# Shaping a minibinder for a bacterial N-acetyltransferase domain

The binder covers a surface of loops, helices and strands, where aromatic and aliphatic side chains lie among charged ones. The target is a bacterial N-acetyltransferase domain-containing protein, and the 94-residue minibinder meets it with its second helix and its C-terminal tail.

Target sequence: MKTSPKQYIETPRLILRGWKEEDIPTFARLNKDDKAMEFFLNKLSYQETLDFYNRIQKEFSTNGYGLYAVEKKEDHMFIGYVGLHNITFDVDFAPAVEIGWRLLPEVWNQGYATEAASACLEYAKTTLGLKELYSFTSLPNKRSERVMQKIGMVKNKEFNHPLVSPGHPLRRHVLYKISLANI

Starting binder: RTMEEDAEEDMEEFASGLSEIVSKVDSEESLKKMYRKARTLIQYHYLNGLLSKESILYFLYQAQEDNPDDALQAKVVNMLIEAVKNNDMGPYGQ

Predicted starting complex, target first:
Amino acid sequence: MKTSPKQYIETPRLILRGWKEEDIPTFARLNKDDKAMEFFLNKLSYQETLDFYNRIQKEFSTNGYGLYAVEKKEDHMFIGYVGLHNITFDVDFAPAVEIGWRLLPEVWNQGYATEAASACLEYAKTTLGLKELYSFTSLPNKRSERVMQKIGMVKNKEFNHPLVSPGHPLRRHVLYKISLANI
Amino acid sequence: RTMEEDAEEDMEEFASGLSEIVSKVDSEESLKKMYRKARTLIQYHYLNGLLSKESILYFLYQAQEDNPDDALQAKVVNMLIEAVKNNDMGPYGQ
């Protein structure tokens, strides 16, 4: 019997926890889903999903925080991730910590991303002692931008994502910021 | 995709960019900044399908060979080699 992964954050409907191997098949499905990946350059292969899972585990080991696996209390279903990630690419607001989310399309429009992300902001403030967080998405991704607004983040600026080639429709991004003192 | 399939223009752009970035490492502070810049250069070429992992490693090993006597420049190149070998250059999670 395997030990259960650490529970980091609890909300009325959700547990934000560490990852387990049983999450990988659903995570791979999420990373291949056309709707979920619409605003990303590439869907991930199964091997790329495994690599991503391993990076997430390493980030938790290194930083003590990361992208949390999101589990519904009702049926214990893994539905994606919400969490924190150090910004590693070359932008004028790095080094910094971002908050981000990606959930299975079948659970969209039920307030789960907002619920989990709001709790993650509070955890970042009270437990991790972080002072500010960023979030960003490509301009067409209005769903994700709406979550940023709902959790109290404020539009800061637009920028060209350095990992996206010139002329690509996903190159232009919007940047949101929140001071954790204000929550 | 293999190095044999990579365009000469993309390889030349990468090699020149990498050399320029490594040459600017002269302190622990500039090492952190230049690591982030080099990491961005690598991820850009890899994620946009411009260069294979094989080509990226080839030029990193060339940079390692070219900078044997500068400890900080060698350090940043070794950090980049390890990141690429460990598949740390995959898509970001947003």

All structures and binding outcomes here are computed, not measured. Each mutant is built on the baseline, the best design so far, and compared with it. Replacements always refer to the binder.

## p.Asp88Glu + p.Pro91Gln + p.Gly93Thr + p.Gln94Ser

Do these replacements render the binder less effective at binding the target?

Prediction: No, more effective. All four lie in the tail. Asp88 only grazes target Arg55, whereas the longer Glu88 forms a salt bridge with target Lys58. Gln91 trades proline's contact with target Leu44 for hydrogen bonds to the backbone of target Leu41 and Asn42.

Where glycine makes little contact, Thr93 nestles against target Met37, Phe40, Phe52 and Arg102 and hydrogen-bonds to target Tyr81. Ser94 turns glutamine's glancing contacts into hydrogen bonds with target Tyr81 and Glu98. The tail seems better anchored, though no single replacement can take the credit. This mutant becomes the baseline.

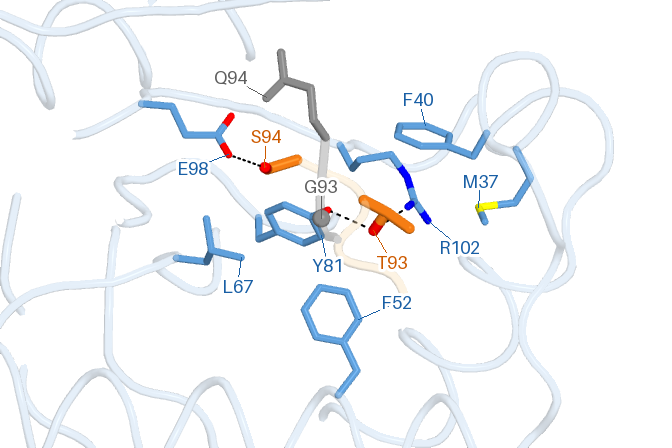
Replacements p.Gln94Ser and p.Gly93Thr, with old side chains gray, new ones orange and target residues, including Phe40, Phe52 and Tyr81, blue. The close-ups each come from a single predicted structure, whose polar contacts are dashed; a bond that most other predictions lack is treated as absent in the text.

## p.Arg36Phe

Might this mutant be expected to bind more poorly?

Prediction: Yes, poorer binding is expected. From helix 2, Arg36 lies along target Thr88, Phe89, Asp90 and Ala94. Phenylalanine meets only target Pro95, suggesting that a rigid ring follows this loop less well than a long, flexible chain. Arg36 stays.

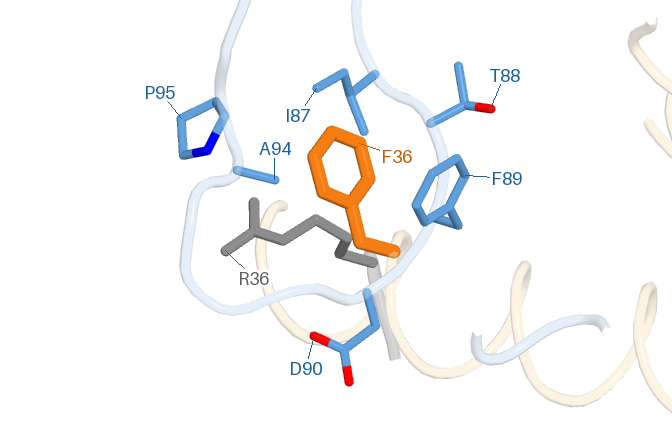
p.Arg36Phe beside target Thr88, Phe89, Asp90 and Pro95.

## p.Arg36Lys + p.Asn86Glu + p.Glu88Ser + p.Gln91Lys

Keep or toss, for predicted binding?

Prediction: Toss; binding worsens sharply. No reliable bound arrangement emerges, so the new contacts are unknown. The replacements alter the loop-hugging Arg36, the barely engaged Asn86, the Glu88 salt bridge and the hydrogen-bonding Gln91 together, and blame cannot be apportioned.

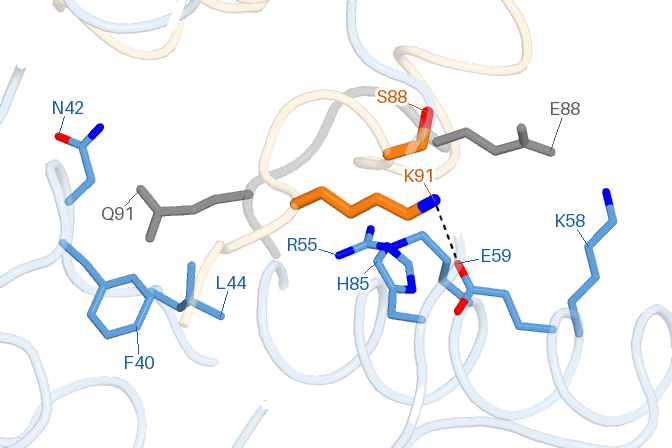
p.Gln91Lys and p.Glu88Ser with target Asn42, Arg55 and Lys58.

## p.Tyr44Leu + p.Glu88Asp + p.Tyr92Leu + p.Thr93Ile

Is the interaction likely to be reinforced by this set?

Prediction: No, likely undermined. Leu44 in helix 2 keeps tyrosine's contact with target Leu163, but Asp88 loses the bridge to target Lys58. Leu92 retains only target Phe52, giving up tyrosine's hydrogen bonds to target Arg55 and Glu59, and Ile93 loses those to target Tyr81. The tail's hydroxyl groups may be hard to replace with hydrocarbon. The baseline stands.

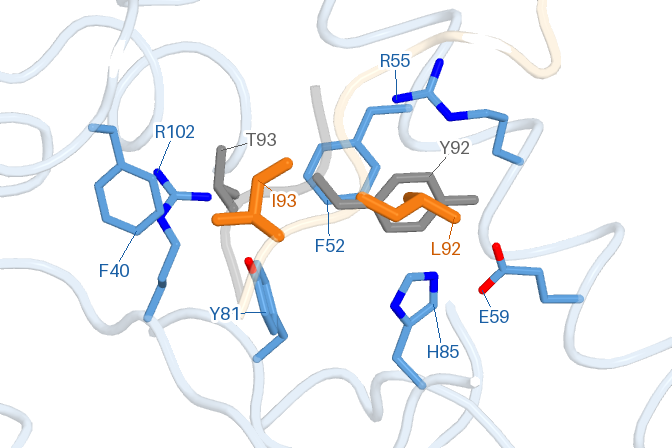
p.Thr93Ile and p.Tyr92Leu among target Phe52, Arg55, Glu59 and Tyr81.

## p.Tyr61Lys

Is predicted binding gained or reduced?

Prediction: Neither; it is about the same. Position 61 is in helix 3, where neither side chain makes lasting contact with the target. The baseline keeps Tyr61.

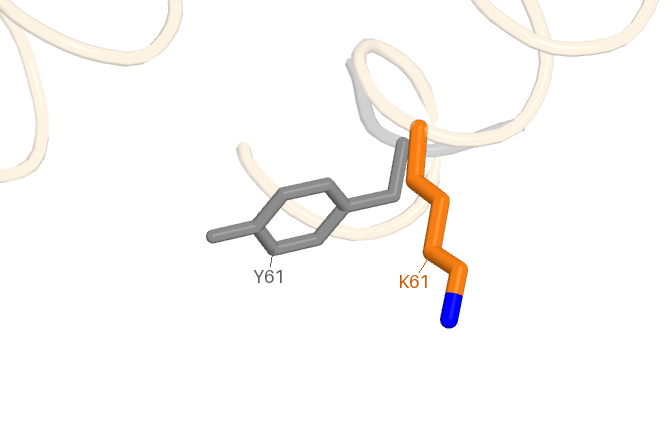
p.Tyr61Lys, with no target residue near enough to draw.

## p.Ile42Ala

Does this replacement make the binder less effective?

Prediction: No, more effective. Neither isoleucine nor alanine at this helix 2 position steadily touches the target, so direct contacts do not explain the gain. Elsewhere, binder Leu47 now meets target Leu163, Glu88 leans on target Arg55, and Tyr92 leaves target Arg55 and gains target Leu67. The smaller side chain may let the binder settle differently. Ala42 joins the baseline.

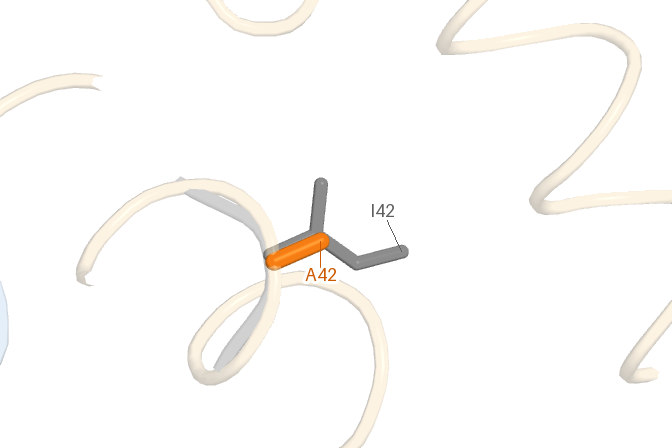
p.Ile42Ala, with no target residue within drawing range.

## p.Glu88Ser

Might this mutant be expected to bind more poorly?

Prediction: Yes, much poorer binding is expected. Glu88 rests against target Arg55 and pairs with target Lys58. Short, neutral serine only brushes the arginine and loses the salt bridge, suggesting that this basic patch favors both length and negative charge. Glu88 stays.

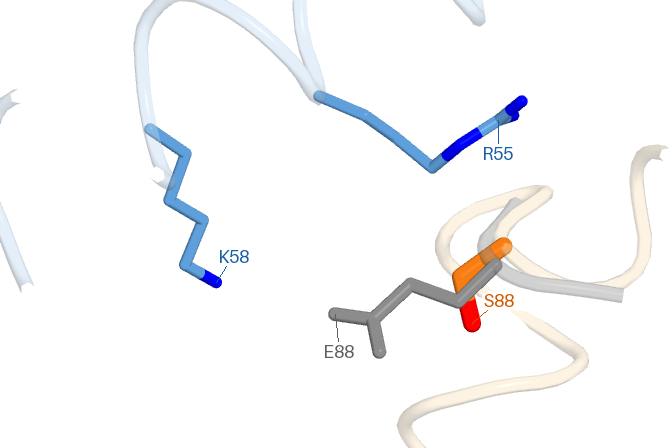
p.Glu88Ser opposite target Arg55 and Lys58.

## p.Ser94Arg

Keep or toss, for predicted binding?

Prediction: Either; binding is essentially unaffected. The terminal Ser94 touches target Leu67 and hydrogen-bonds through its backbone to target Tyr81. Arginine exchanges these for faint contacts around target Phe40, Glu98 and Phe136, so the serine's contacts appear dispensable. The baseline retains Ser94.

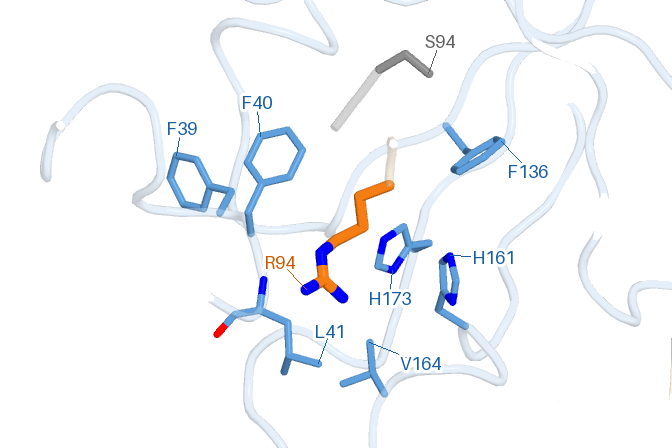
p.Ser94Arg near target Phe40, Phe136 and His173, with the old binder laid onto the new pose.

## p.Ala7Leu + p.Glu88Asp + p.Thr93Gly + p.Ser94Gln

Is the interaction likely to be reinforced by these replacements?

Prediction: No, likely weakened. Position 7 remains off the interface. Asp88 still touches target Arg55 but loses target Lys58. Gly93 gives up threonine's packing and its hydrogen bonds to target Tyr81 and Arg102, while Gln94 merely skims the surface. A looser tail is a plausible cause, and the baseline holds.

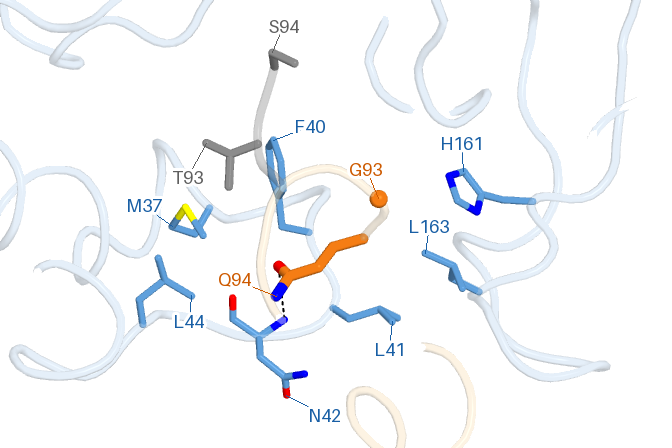
p.Ser94Gln and p.Thr93Gly near target Phe40 and Leu41, with the old binder laid onto the new pose.

## p.Arg36Ala + p.Lys37Ser + p.Arg39Tyr + p.Gln91Leu

Is predicted binding gained or reduced?

Prediction: Greatly reduced. The mutant cannot be placed on the target with confidence. In the baseline, Lys37 forms a salt bridge with target Asp90, and Arg39 hydrogen-bonds to target Thr88. Removing these charges and that of Arg36 may unseat helix 2, but leucine also lacks the hydrogen-bonding amide of Gln91. None is adopted.

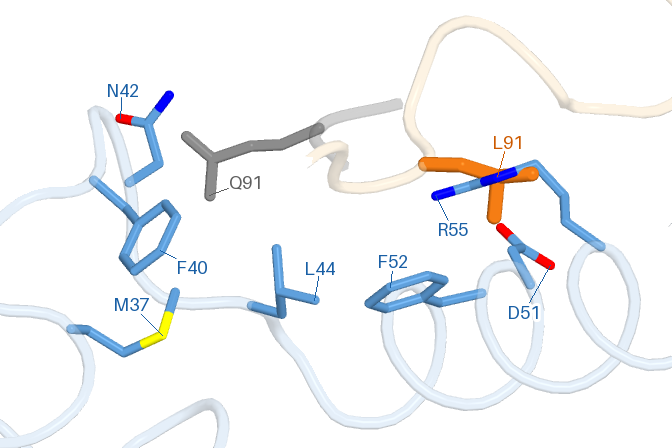
p.Gln91Leu near target Asn42, Leu44 and Arg55, with the mutant laid onto the baseline pose.

## p.Arg36Ala

Does this replacement alone make the binder less effective?

Prediction: Yes, less effective. Alanine scarcely reaches the target loop that arginine covers, and binder Arg39 loses its packing against target Thr88. As with phenylalanine, lost coverage of this loop is the likely cost. The drop is smaller than in the preceding mutant, so the other replacements there probably contribute. Arg36 remains.

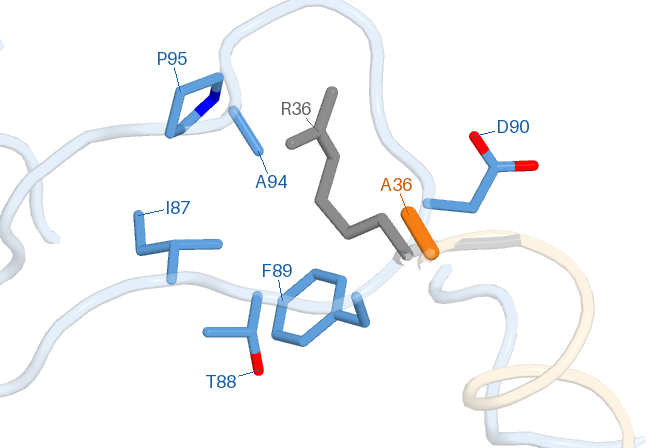
p.Arg36Ala facing target Thr88, Phe89, Asp90 and Ala94.

## p.Arg36Tyr + p.Arg39Ser + p.Gln43Phe + p.Tyr92Ile

Might this mutant be expected to bind more poorly?

Prediction: Yes, far more poorly. No dependable complex is modelled. Both arginines facing target Thr88 are gone, as is Gln43, which lies against target Leu163. Isoleucine also cannot supply the hydrogen bonds from Tyr92 to target Glu59 and His85. Any of these may matter, and the baseline is unchanged.

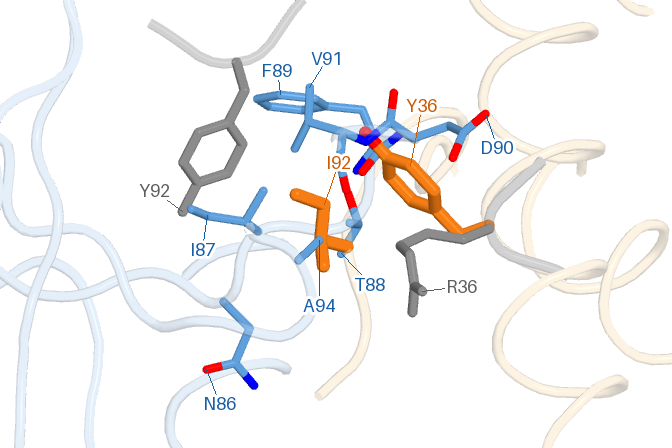
p.Tyr92Ile and p.Arg36Tyr, with target Thr88, Phe89 and Asp90 drawn and the mutant laid onto the baseline pose.

## p.Lys37Ser + p.Thr40Asn + p.Asn86Glu + p.Gln91Phe

Keep or toss, for predicted binding?

Prediction: Toss; binding worsens greatly. The bound position is uncertain. Target Asp90 normally pairs with binder Lys37 and hydrogen-bonds through its backbone to binder Thr40, and both partners change here. Position 86 gains a charge and position 91 loses its amide, so the cause is not isolated.

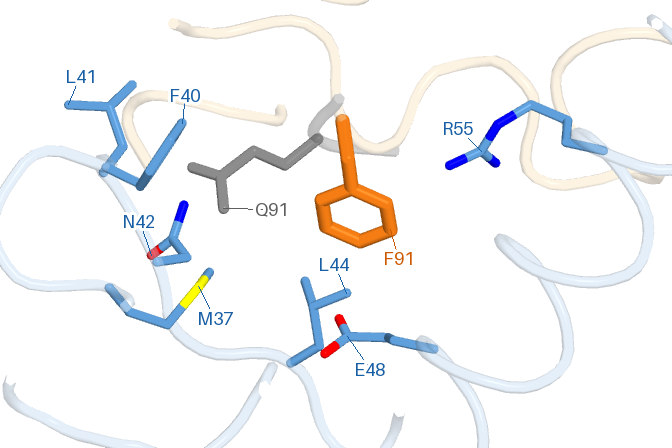
p.Gln91Phe near target Leu41, Asn42 and Arg55.

## p.Arg39Lys + p.Tyr44Glu + p.Leu47Thr + p.Gln91His

Is the interaction likely to be reinforced here?

Prediction: No, likely severely undermined. No trustworthy pose is found. Binder Tyr44 and Leu47 cover target Leu163, and charged glutamate and small threonine probably suit that hydrophobic side chain poorly. The hydrogen bonds of Arg39 and Gln91 may suffer too. The baseline stays.

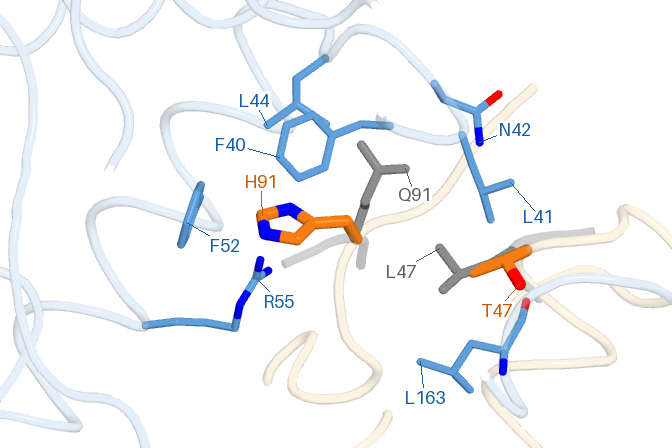
p.Gln91His and p.Leu47Thr with target Leu41, Asn42 and Leu163, the mutant laid onto the baseline pose.

## p.Lys37Tyr

Is predicted binding gained or reduced?

Prediction: Sharply reduced. This one replacement leaves no convincing bound arrangement. Tyrosine cannot reproduce lysine's salt bridge with target Asp90, and its ring may crowd the site. Both mutants containing Ser37 also fare badly, consistent with a need for positive charge. Lys37 is retained.

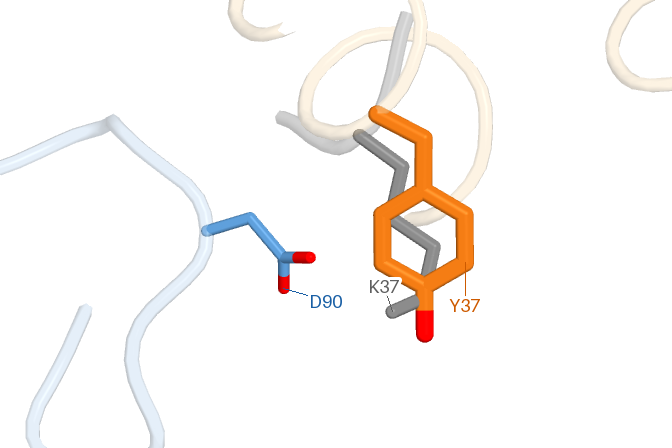
p.Lys37Tyr next to target Asp90.

## p.Glu88Leu

Does this replacement render the binder less effective?

Prediction: Yes, less effective. Leucine preserves the packing against target Arg55 but cannot pair with target Lys58. Serine loses both and fares worse, so bulk and charge each appear to contribute. Glu88 is kept.

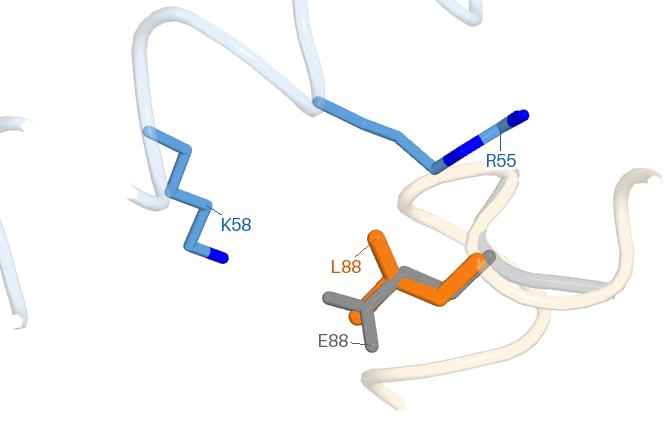
p.Glu88Leu alongside target Arg55 and Lys58.

## p.Ser94Glu

Might this mutant be expected to bind more poorly?

Prediction: No; binding should be similar. Glutamate rests on target Phe40 in place of serine's contacts with target Leu67 and Tyr81. Since either charge is tolerated, the chain end probably adapts readily. Ser94 stays.

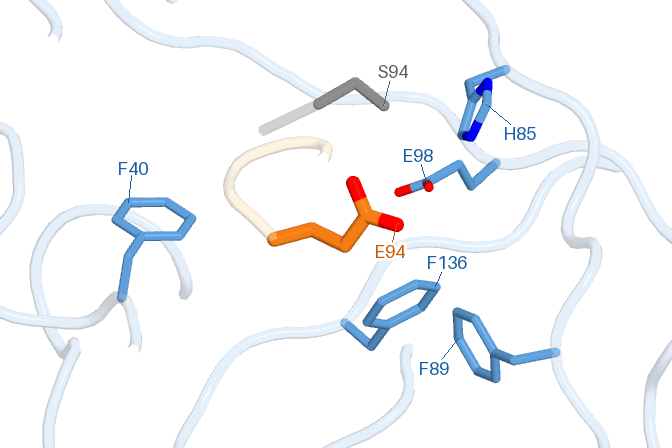
p.Ser94Glu near target Phe40, His85 and Glu98, with the old binder laid onto the new pose.

## p.Glu88Asp + p.Gln91Pro + p.Thr93Gly + p.Ser94Phe

Keep or toss, for predicted binding?

Prediction: Toss; binding worsens. Asp88 forms a salt bridge with target Arg55 instead of Lys58. Pro91 returns to target Leu44 without glutamine's hydrogen bonds, and Gly93 loses threonine's hold on target Tyr81. Phe94 finds new contacts, including target Leu41, Leu163 and Val164, but these apparently do not compensate.

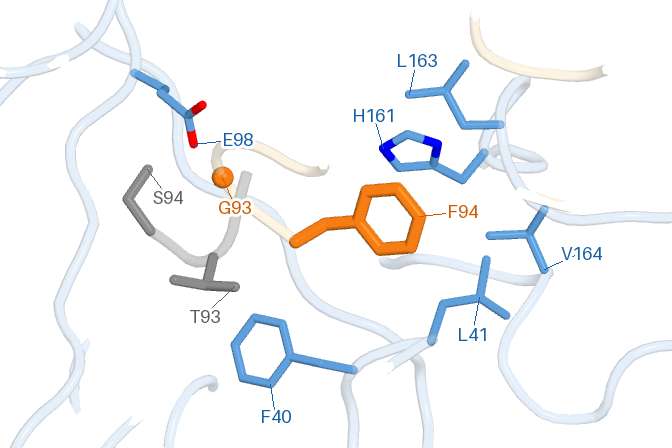
p.Ser94Phe and p.Thr93Gly near target Leu41, Leu163 and Val164, with the old binder laid onto the new pose.

## The resulting design

The best design carries p.Ile42Ala + p.Asp88Glu + p.Pro91Gln + p.Gly93Thr + p.Gln94Ser. It is predicted to bind far better than the starting binder, with a confidently modelled interface.

Final binder: RTMEEDAEEDMEEFASGLSEIVSKVDSEESLKKMYRKARTLAQYHYLNGLLSKESILYFLYQAQEDNPDDALQAKVVNMLIEAVKNNEMGQYTS

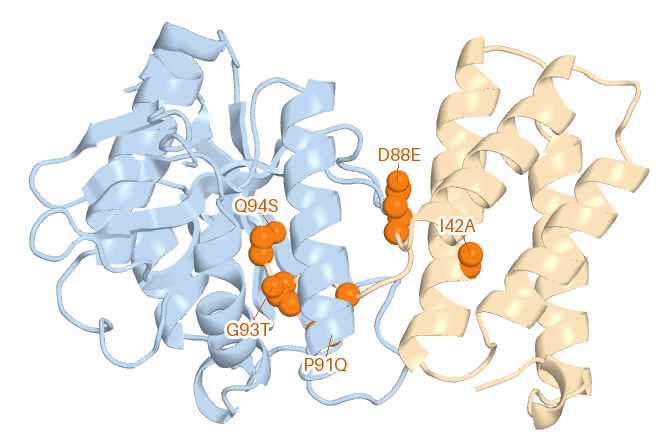
The final complex, with the target pale blue, the binder pale orange and side chains that differ from the start as orange spheres.

## What this target wants

On binder helix 2, the predictions favor Lys37 paired with target Asp90 and a long Arg36 along the neighboring target loop. Small Ala42 is preferred to isoleucine, apparently through an indirect effect. Binder Arg39 and Thr40 add hydrogen bonds, while Gln43, Tyr44 and Leu47 cover target Leu163, though none of these five is tested alone.

In the tail, the predictions favor glutamate at binder position 88, touching target Arg55 and reaching target Lys58. They also favor side chains that both pack and hydrogen-bond, namely Gln91, Tyr92 and Thr93, on evidence from combined replacements. Binder positions 61 and 94 tolerate the single replacements tried.

The changes to avoid, by these predictions, are alanine or a ring at binder position 36, loss of charge at 37 or 88, and trading the polar groups at 91 to 93 for hydrocarbon or glycine.